# Nanobody substitutions against a Methanosarcinaceae metal-binding protein

Our target was a metal-binding protein from Methanosarcinaceae, or possibly one domain of it.

Target sequence: MHKDELIQLHTLMAQIKRYLEDQGVEHDFEDYNSLSISPVHIHRSKAEHKHAIFILGNHLASIISEDEISSVSRTSIRMQEFAERSGNGVSHSN

Starting nanobody, numbered sequentially along the chain: QVQLQESGGGLVQPGGSLRLSCAASGSISDVDFVGWYRQAPGKQREPVAISNSGGLTDYAEPVKGRFTISRDNAQNKVYLQMNSLKPEDTAVYYCWLADLRNLGTSWGQGTQVTVSS

Structure prediction before any mutation:
Amino acid sequence: MHKDELIQLHTLMAQIKRYLEDQGVEHDFEDYNSLSISPVHIHRSKAEHKHAIFILGNHLASIISEDEISSVSRTSIRMQEFAERSGNGVSHSN
Amino acid sequence: QVQLQESGGGLVQPGGSLRLSCAASGSISDVDFVGWYRQAPGKQREPVAISNSGGLTDYAEPVKGRFTISRDNAQNKVYLQMNSLKPEDTAVYYCWLADLRNLGTSWGQGTQVTVSS
Repeated sequence: MHKDELIQLHTLMAQIKRYLEDQGVEHDFEDYNSLSISPVHIHRSKAEHKHAIFILGNHLASIISEDEISSVSRTSIRMQEFAERSGNGVSHSN
Repeated sequence: QVQLQESGGGLVQPGGSLRLSCAASGSISDVDFVGWYRQAPGKQREPVAISNSGGLTDYAEPVKGRFTISRDNAQNKVYLQMNSLKPEDTAVYYCWLADLRNLGTSWGQGTQVTVSS
């Protein structure tokens, strides 16, 4: 990839991160933040930008996986709540 | 979407100076990044200078110390002051920004800078 393309990709990844944070998503980006690199740092090497993009990509993928797990967990909790209400009605001397 | 229009390009002798201007159709104070790219004939487009919303700036190595990016948030303009110009600075210069609200980037149409004796 040419450097222009890497800066554009890094910019997109940083925008997605900001979008998710603005939506209230809590996530630890310390692995990315500790690299001390953002799309503004155009003097940094192509390899450094590629690494930062990879780290961001892993974090974004983790957020998507967590959201999927949370959705499944929320469904399980709702199913469990329904079962508890039904079981309580049967167990109680009504 | 923010629209960008560059101006201030032209012909200049080596060692001379030019100031490029980029007029934005909307607010630039809160956009993620603003910057300048250039493309010389037969070469890949390359980043020249970028500034983020916090005022941090950076430059490509060939222009560092000679070029200065700045902005006027009140007038929604981005500038590139180019000093000590060299023939290798000859290119079309593009204004660029990234604004999260528009889910992407905006590019100007470009302004020609030609440095020759």

Every structure and binding effect here was predicted, and none was measured.

## The loops facing the target's Gln15, Arg18 and Val40

We began with D32P, N52P and D99S, one substitution in each CDR loop, and computed binding fell steeply. The binder's Asp32 had formed a salt bridge with the target's Arg18, Asn52 had rested against target Val40, and Asp99 had grazed target Gln15. The mutant could not be placed reliably on the target. Proline restricts the backbone and may have distorted the loops, but no single substitution could be blamed. The starting design remained the running best.

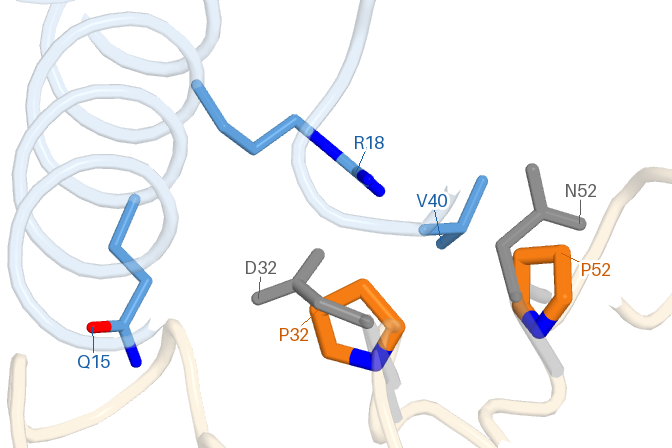
D32P and N52P beside target Gln15, Arg18 and Val40, with old side chains in gray, new ones in orange and target residues in blue. Each close-up shows one of several predicted models, with close polar atoms joined by dashes; the text follows the consensus of the predictions, so the two can differ.

Next came N102R in CDR3, and predicted binding was improved. Asn102 had made no lasting contact, whereas Arg102 hydrogen-bonded to the target's Gln15. That bond came from the binder's backbone, so the benefit may have come from how the loop sat more than from the new charge. This mutant became the running best.

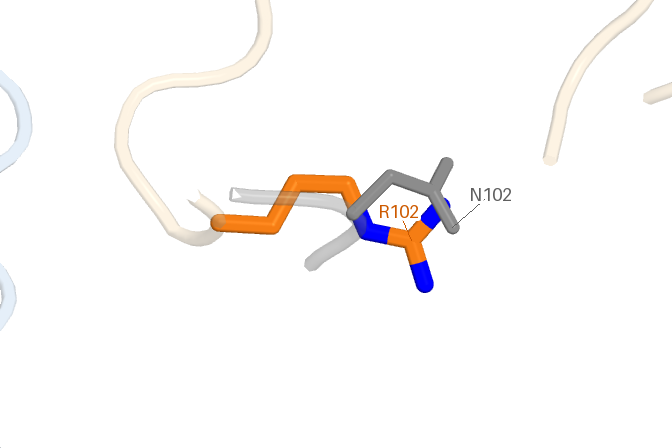
N102R in the binder's CDR3, with no target residue near enough to draw.

One position back, R101N left predicted binding essentially unchanged. The binder's Arg101 had held its positive charge near the target's Arg18, and asparagine replaced that pairing with a hydrogen bond to the same residue. You might have expected a gain from relieving the repulsion, and the contacts did not explain its absence. Arg101 stayed.

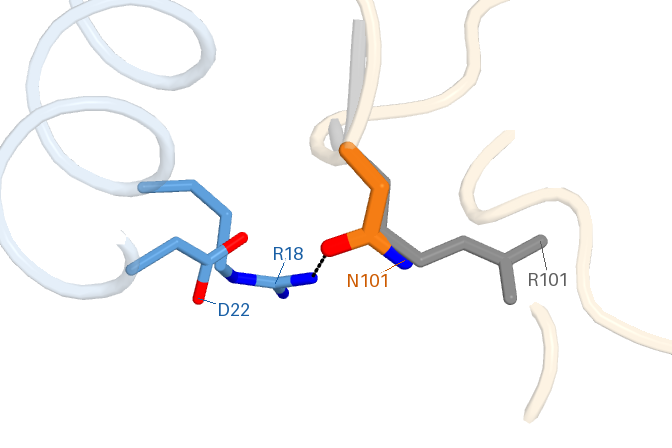
R101N beside the target's Arg18 and Asp22.

Its CDR3 neighbor changed next, in L100R, and the result was a large predicted loss. Leu100 had nestled against Ala14, Gln15 and Arg18 on the target's helix, and with arginine no dependable binding arrangement emerged. A longer, positive side chain near target Arg18 was perhaps hard to accommodate, at least in this version of the binder. The running best stood.

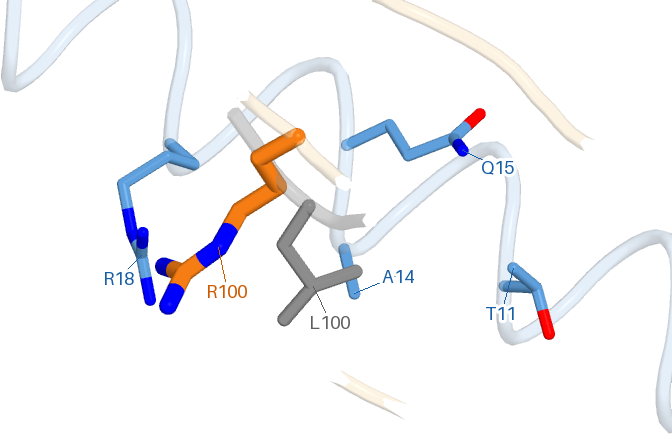
L100R with the target's Thr11, Ala14, Gln15 and Arg18.

Over in CDR2, the N52W mutant underperformed in silico by a wide margin. Asn52 had lain against Val40 in a target loop, but the tryptophan version found no convincing fit. A hydrophobic ring beside valine sounded reasonable enough, yet it may simply have been too bulky for the space. Asparagine was kept.

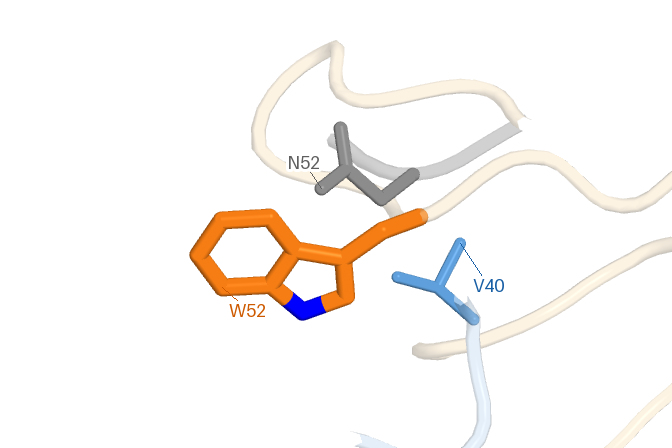
N52W next to the target's Val40.

Then D32G, N52I and L100T arrived together, and predicted binding was reduced. Glycine gave up the binder's salt bridge to target Arg18, while Ile52 preserved the contact with target Val40. Threonine, shorter and more polar than leucine, only brushed the target's Gln15, Arg18 and Tyr19. The binder's Leu103 did pick up target Ile16, but that apparently could not offset a looser hold on the helix. None of the three was retained.

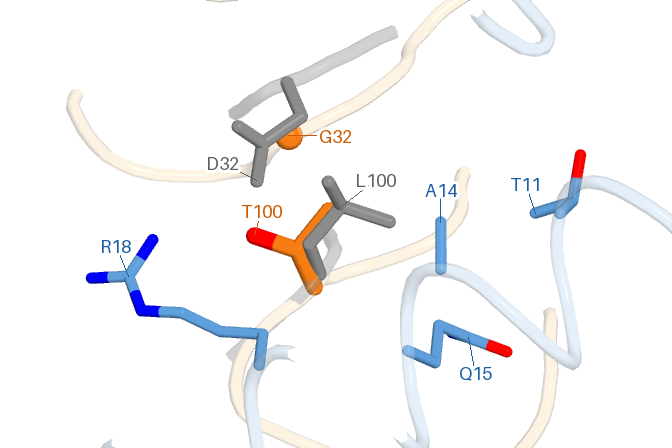
L100T and D32G near target Thr11, Ala14, Gln15 and Arg18.

## CDR3 along the target's helix

With D99L, L100N and L103G, all in CDR3, computed binding went down sharply. The backbone of Asp99 had hydrogen-bonded to the target's Gln15, Leu103 had leaned on that same residue, and Leu100 had covered target Ala14, Gln15 and Arg18. Now the binder sat differently: Leu99 and Gly103 had no persistent partners, and Asn100 merely skimmed target Asp4. Removing both original leucines plausibly took away the surface that located the loop. The running best was unchanged.

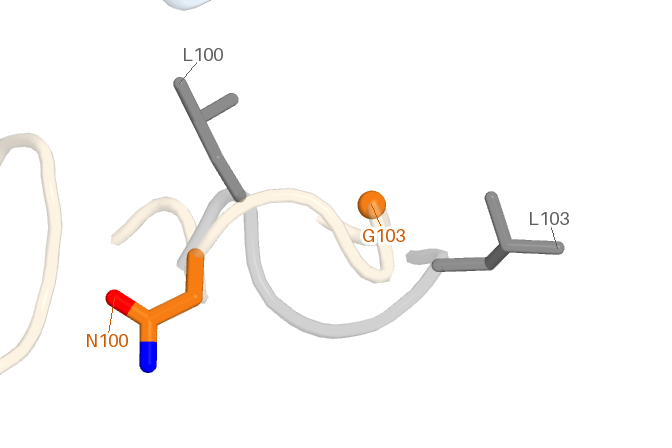
L100N and L103G in the binder, with no target residue close enough to show.

The following mutant carried L103N alone, and it underperformed the running best in silico. The binder's packing against target Gln15 at this position vanished, and the nanobody again shifted on the target. Since asparagine was close to leucine in size, the result suggested that nonpolar character mattered here, even opposite a glutamine, whose carbon stem offered a surface to rest on. Leu103 stayed.

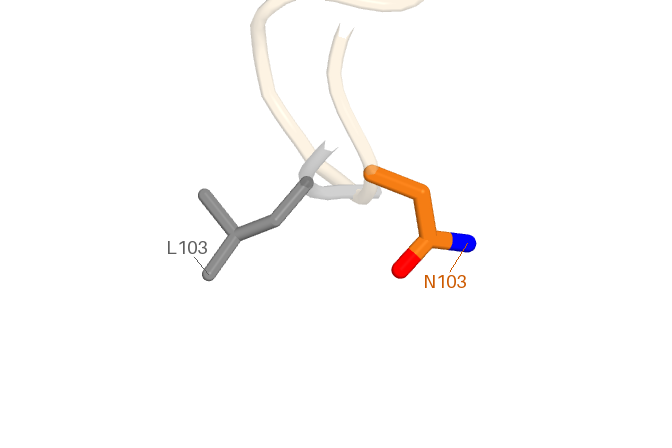
L103N in CDR3, with no target residue within drawing range.

At the base of CDR3, W96L brought a heavy predicted loss. Trp96 had both pressed against the target's Gln8 and hydrogen-bonded to it, and the mutant yielded no trustworthy complex. Leucine supplied neither the broad ring nor its NH donor, and either absence could have been responsible. The tryptophan remained.

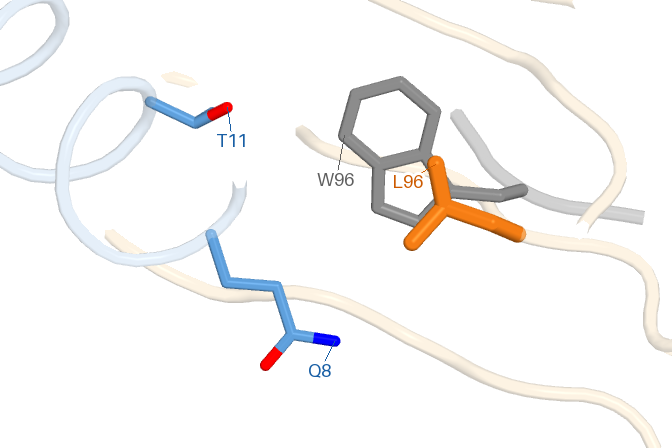
W96L beside the target's Gln8 and Thr11.

## The target's Pro39 to His43 loop and the nearby helix

Y59H, at the end of CDR2, made no appreciable difference to computed binding. Tyrosine had only lightly touched the target's Ile42 and His43, and histidine did the same. One ring apparently served as well as another at this edge of the interface, and the running best kept Tyr59.

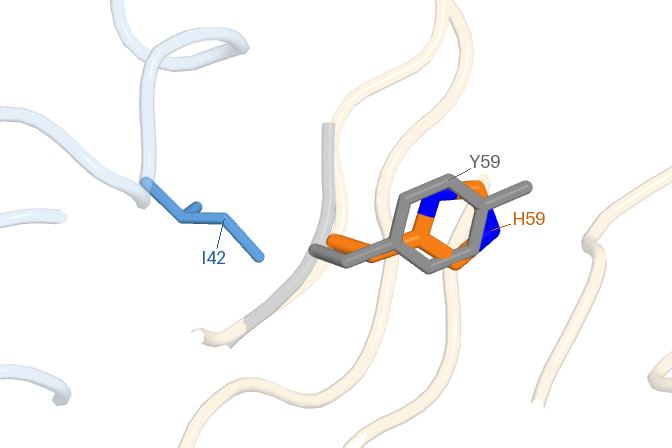
Y59H near the target's Ile42.

And histidine one position earlier? With D58H, predicted binding was greatly reduced. The binder's Asp58 had fitted against target His41, Ile42 and His43, hydrogen-bonding to the backbone of Ile42 and His43 and to the His43 side chain. The mutant's position on the target was left uncertain. A compact carboxylate probably suited the donors of that loop in a way the larger, mostly neutral ring could not copy. Asp58 was retained.

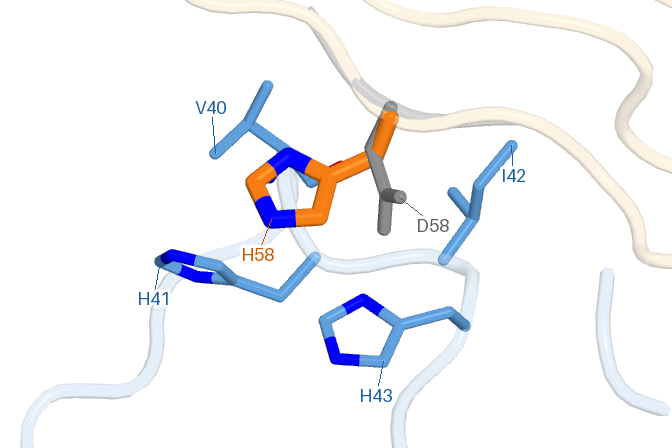
D58H with the target's Val40, His41, Ile42 and His43.

The next mutant joined S51L in CDR2 to R101K and G104Y in CDR3, and it underperformed severely in silico. Ser51 had just reached target Val40, Arg101 had sat near the like-charged target Arg18, and the backbone of Gly104 had hydrogen-bonded to target Gln15. No reliable complex remained to inspect. Lysine preserved the charge, so added bulk at 51 or 104 seemed the likelier cause, though neither was tested alone. All three were dropped.

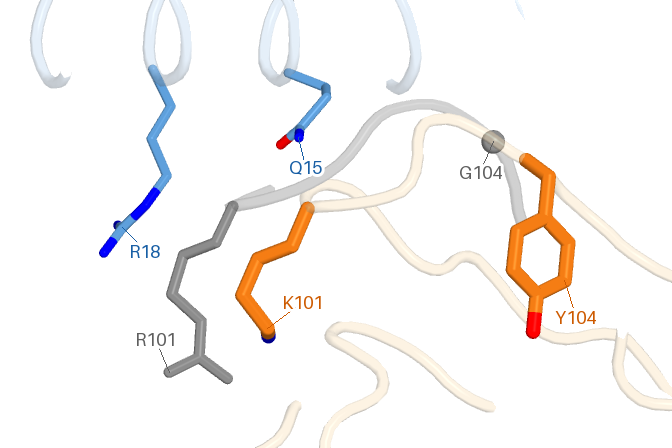
R101K and G104Y near target Gln15 and Arg18.

D32E and F33A in CDR1, together with L56I in CDR2, sent computed binding down. Glu32 kept the salt bridge to target Arg18 and added contact with target Ala14. The binder's position 56 moved from target His41 to Val40, and its Leu103 gained target Ile16. But where Phe33 had covered the target's Pro39 and Val40, alanine scarcely reached Val40. Losing the ring was a plausible cause, although the three effects could not be separated. The running best held.

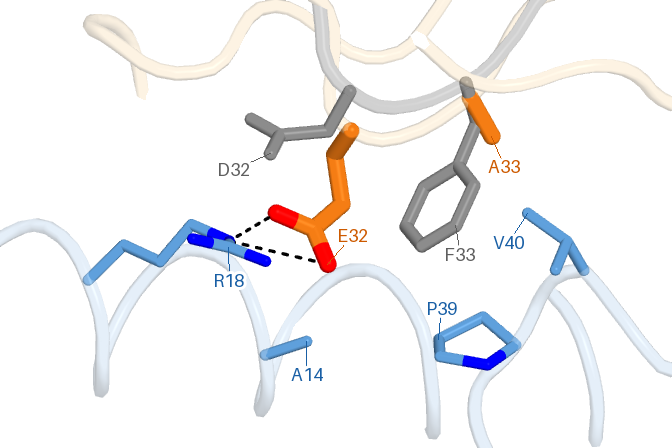
D32E and F33A with target Ala14, Arg18, Pro39 and Val40.

## Around the target's Arg18 and Asp22

Then came G54D in CDR2 with L100R and T105S in CDR3, and the combination gave a predicted gain. Position 54 had no stable target contact before or after. Leu100 had lain across target Ala14, Gln15 and Arg18; Arg100 ran alongside Arg18, despite their like charges, and formed a salt bridge with target Asp22. Ser105 hydrogen-bonded to target Gln8, which threonine had only grazed. Meanwhile the binder's Phe33 gained target Ala14, and both Phe33 and Asn52 let go of target Val40.

Remember that L100R alone had caused a large predicted loss. Its companions may have let the binder settle so that arginine could reach the acidic residue, but neither was tested separately. All three were carried into the new running best.

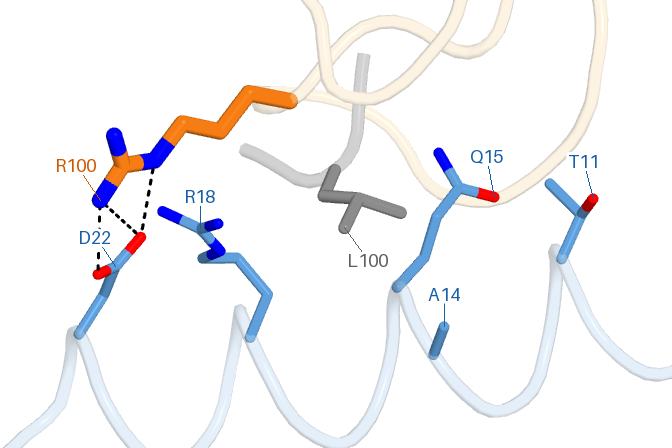
L100R among the target's Thr11, Ala14, Gln15, Arg18 and Asp22.

On that background, D32L in CDR1 performed about equally in silico. The salt bridge to target Arg18 gave way to leucine packing against target Gln15 and Arg18. The binder's Phe33 and Asn52 regained target Val40, while its Trp96 lost both its hydrogen bond and its packing with target Gln8. These changes may have roughly cancelled, so the salt bridge appeared replaceable. Asp32 stayed in the running best.

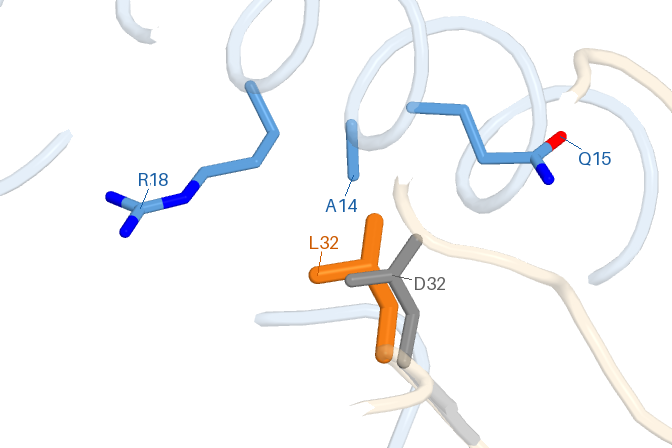
D32L beside target Ala14, Gln15 and Arg18.

Back in CDR3, R100I reduced predicted binding. Isoleucine lay against the target's Ala14, Gln15 and Arg18, much as leucine once had, but the salt bridge to target Asp22 was gone. Other contacts reverted too: the binder's Phe33 left target Ala14, Phe33 and Asn52 returned to target Val40, and Leu56 met target His41. This single substitution supported the idea that, in this background, reaching Asp22 was worth more than nonpolar packing. Arg100 was kept.

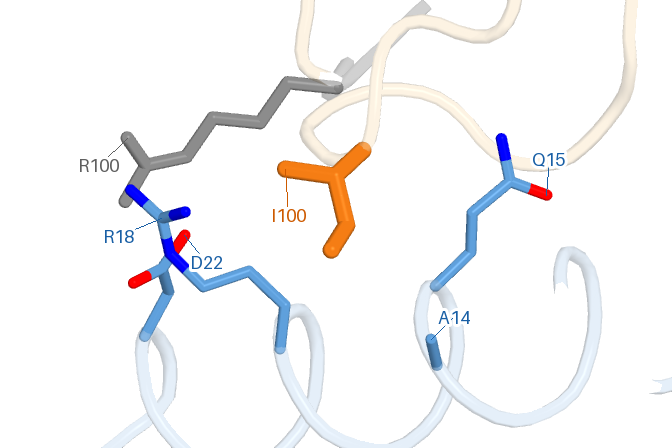
R100I with the target's Ala14, Gln15, Arg18 and Asp22.

## The interface as a whole

The overall best design carried N102R plus G54D, L100R and T105S, and it far outperformed the starting nanobody in silico.

Final sequence: QVQLQESGGGLVQPGGSLRLSCAASGSISDVDFVGWYRQAPGKQREPVAISNSDGLTDYAEPVKGRFTISRDNAQNKVYLQMNSLKPEDTAVYYCWLADRRRLGSSWGQGTQVTVSS

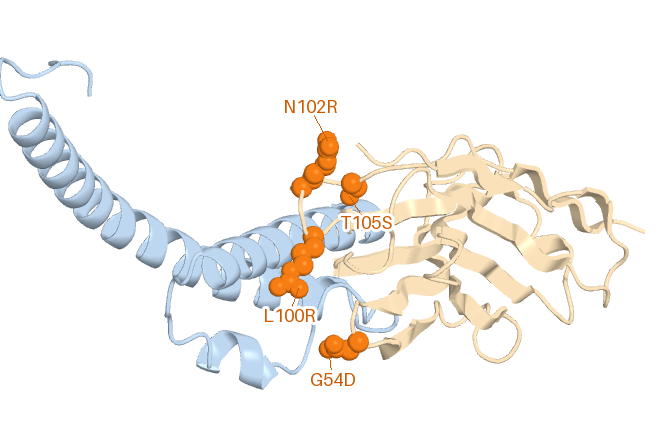
The final complex, with the target in pale blue, the binder in pale orange and side chains that differ from the start as orange spheres.

So what did this target want? The predictions favored a binder that held both its helix and its Pro39 to His43 loop. On the loop, that meant a small hydrogen-bond acceptor, the binder's Asp58, and probably the ring of Phe33. On the helix, it meant Trp96 against target Gln8 and Thr11, a nonpolar Leu103 against target Gln15 and Ile16, and Arg102 in a CDR3 whose backbone bonded to Gln15. The binder's framework also took part, with Tyr37 bonding to target Gln8 and Arg45 pairing with target Asp4, though neither was varied.

At binder position 100, the predictions favored an arginine reaching target Asp22, but only in the company of Asp54 and Ser105; without that pair, leucine did much better. They tolerated leucine at 32, histidine at 59 and asparagine at 101. They argued against tryptophan at 52, histidine at 58, leucine at 96 and a polar residue at 103 and, less certainly, against prolines at 32 and 52 or added bulk at 51 and 104.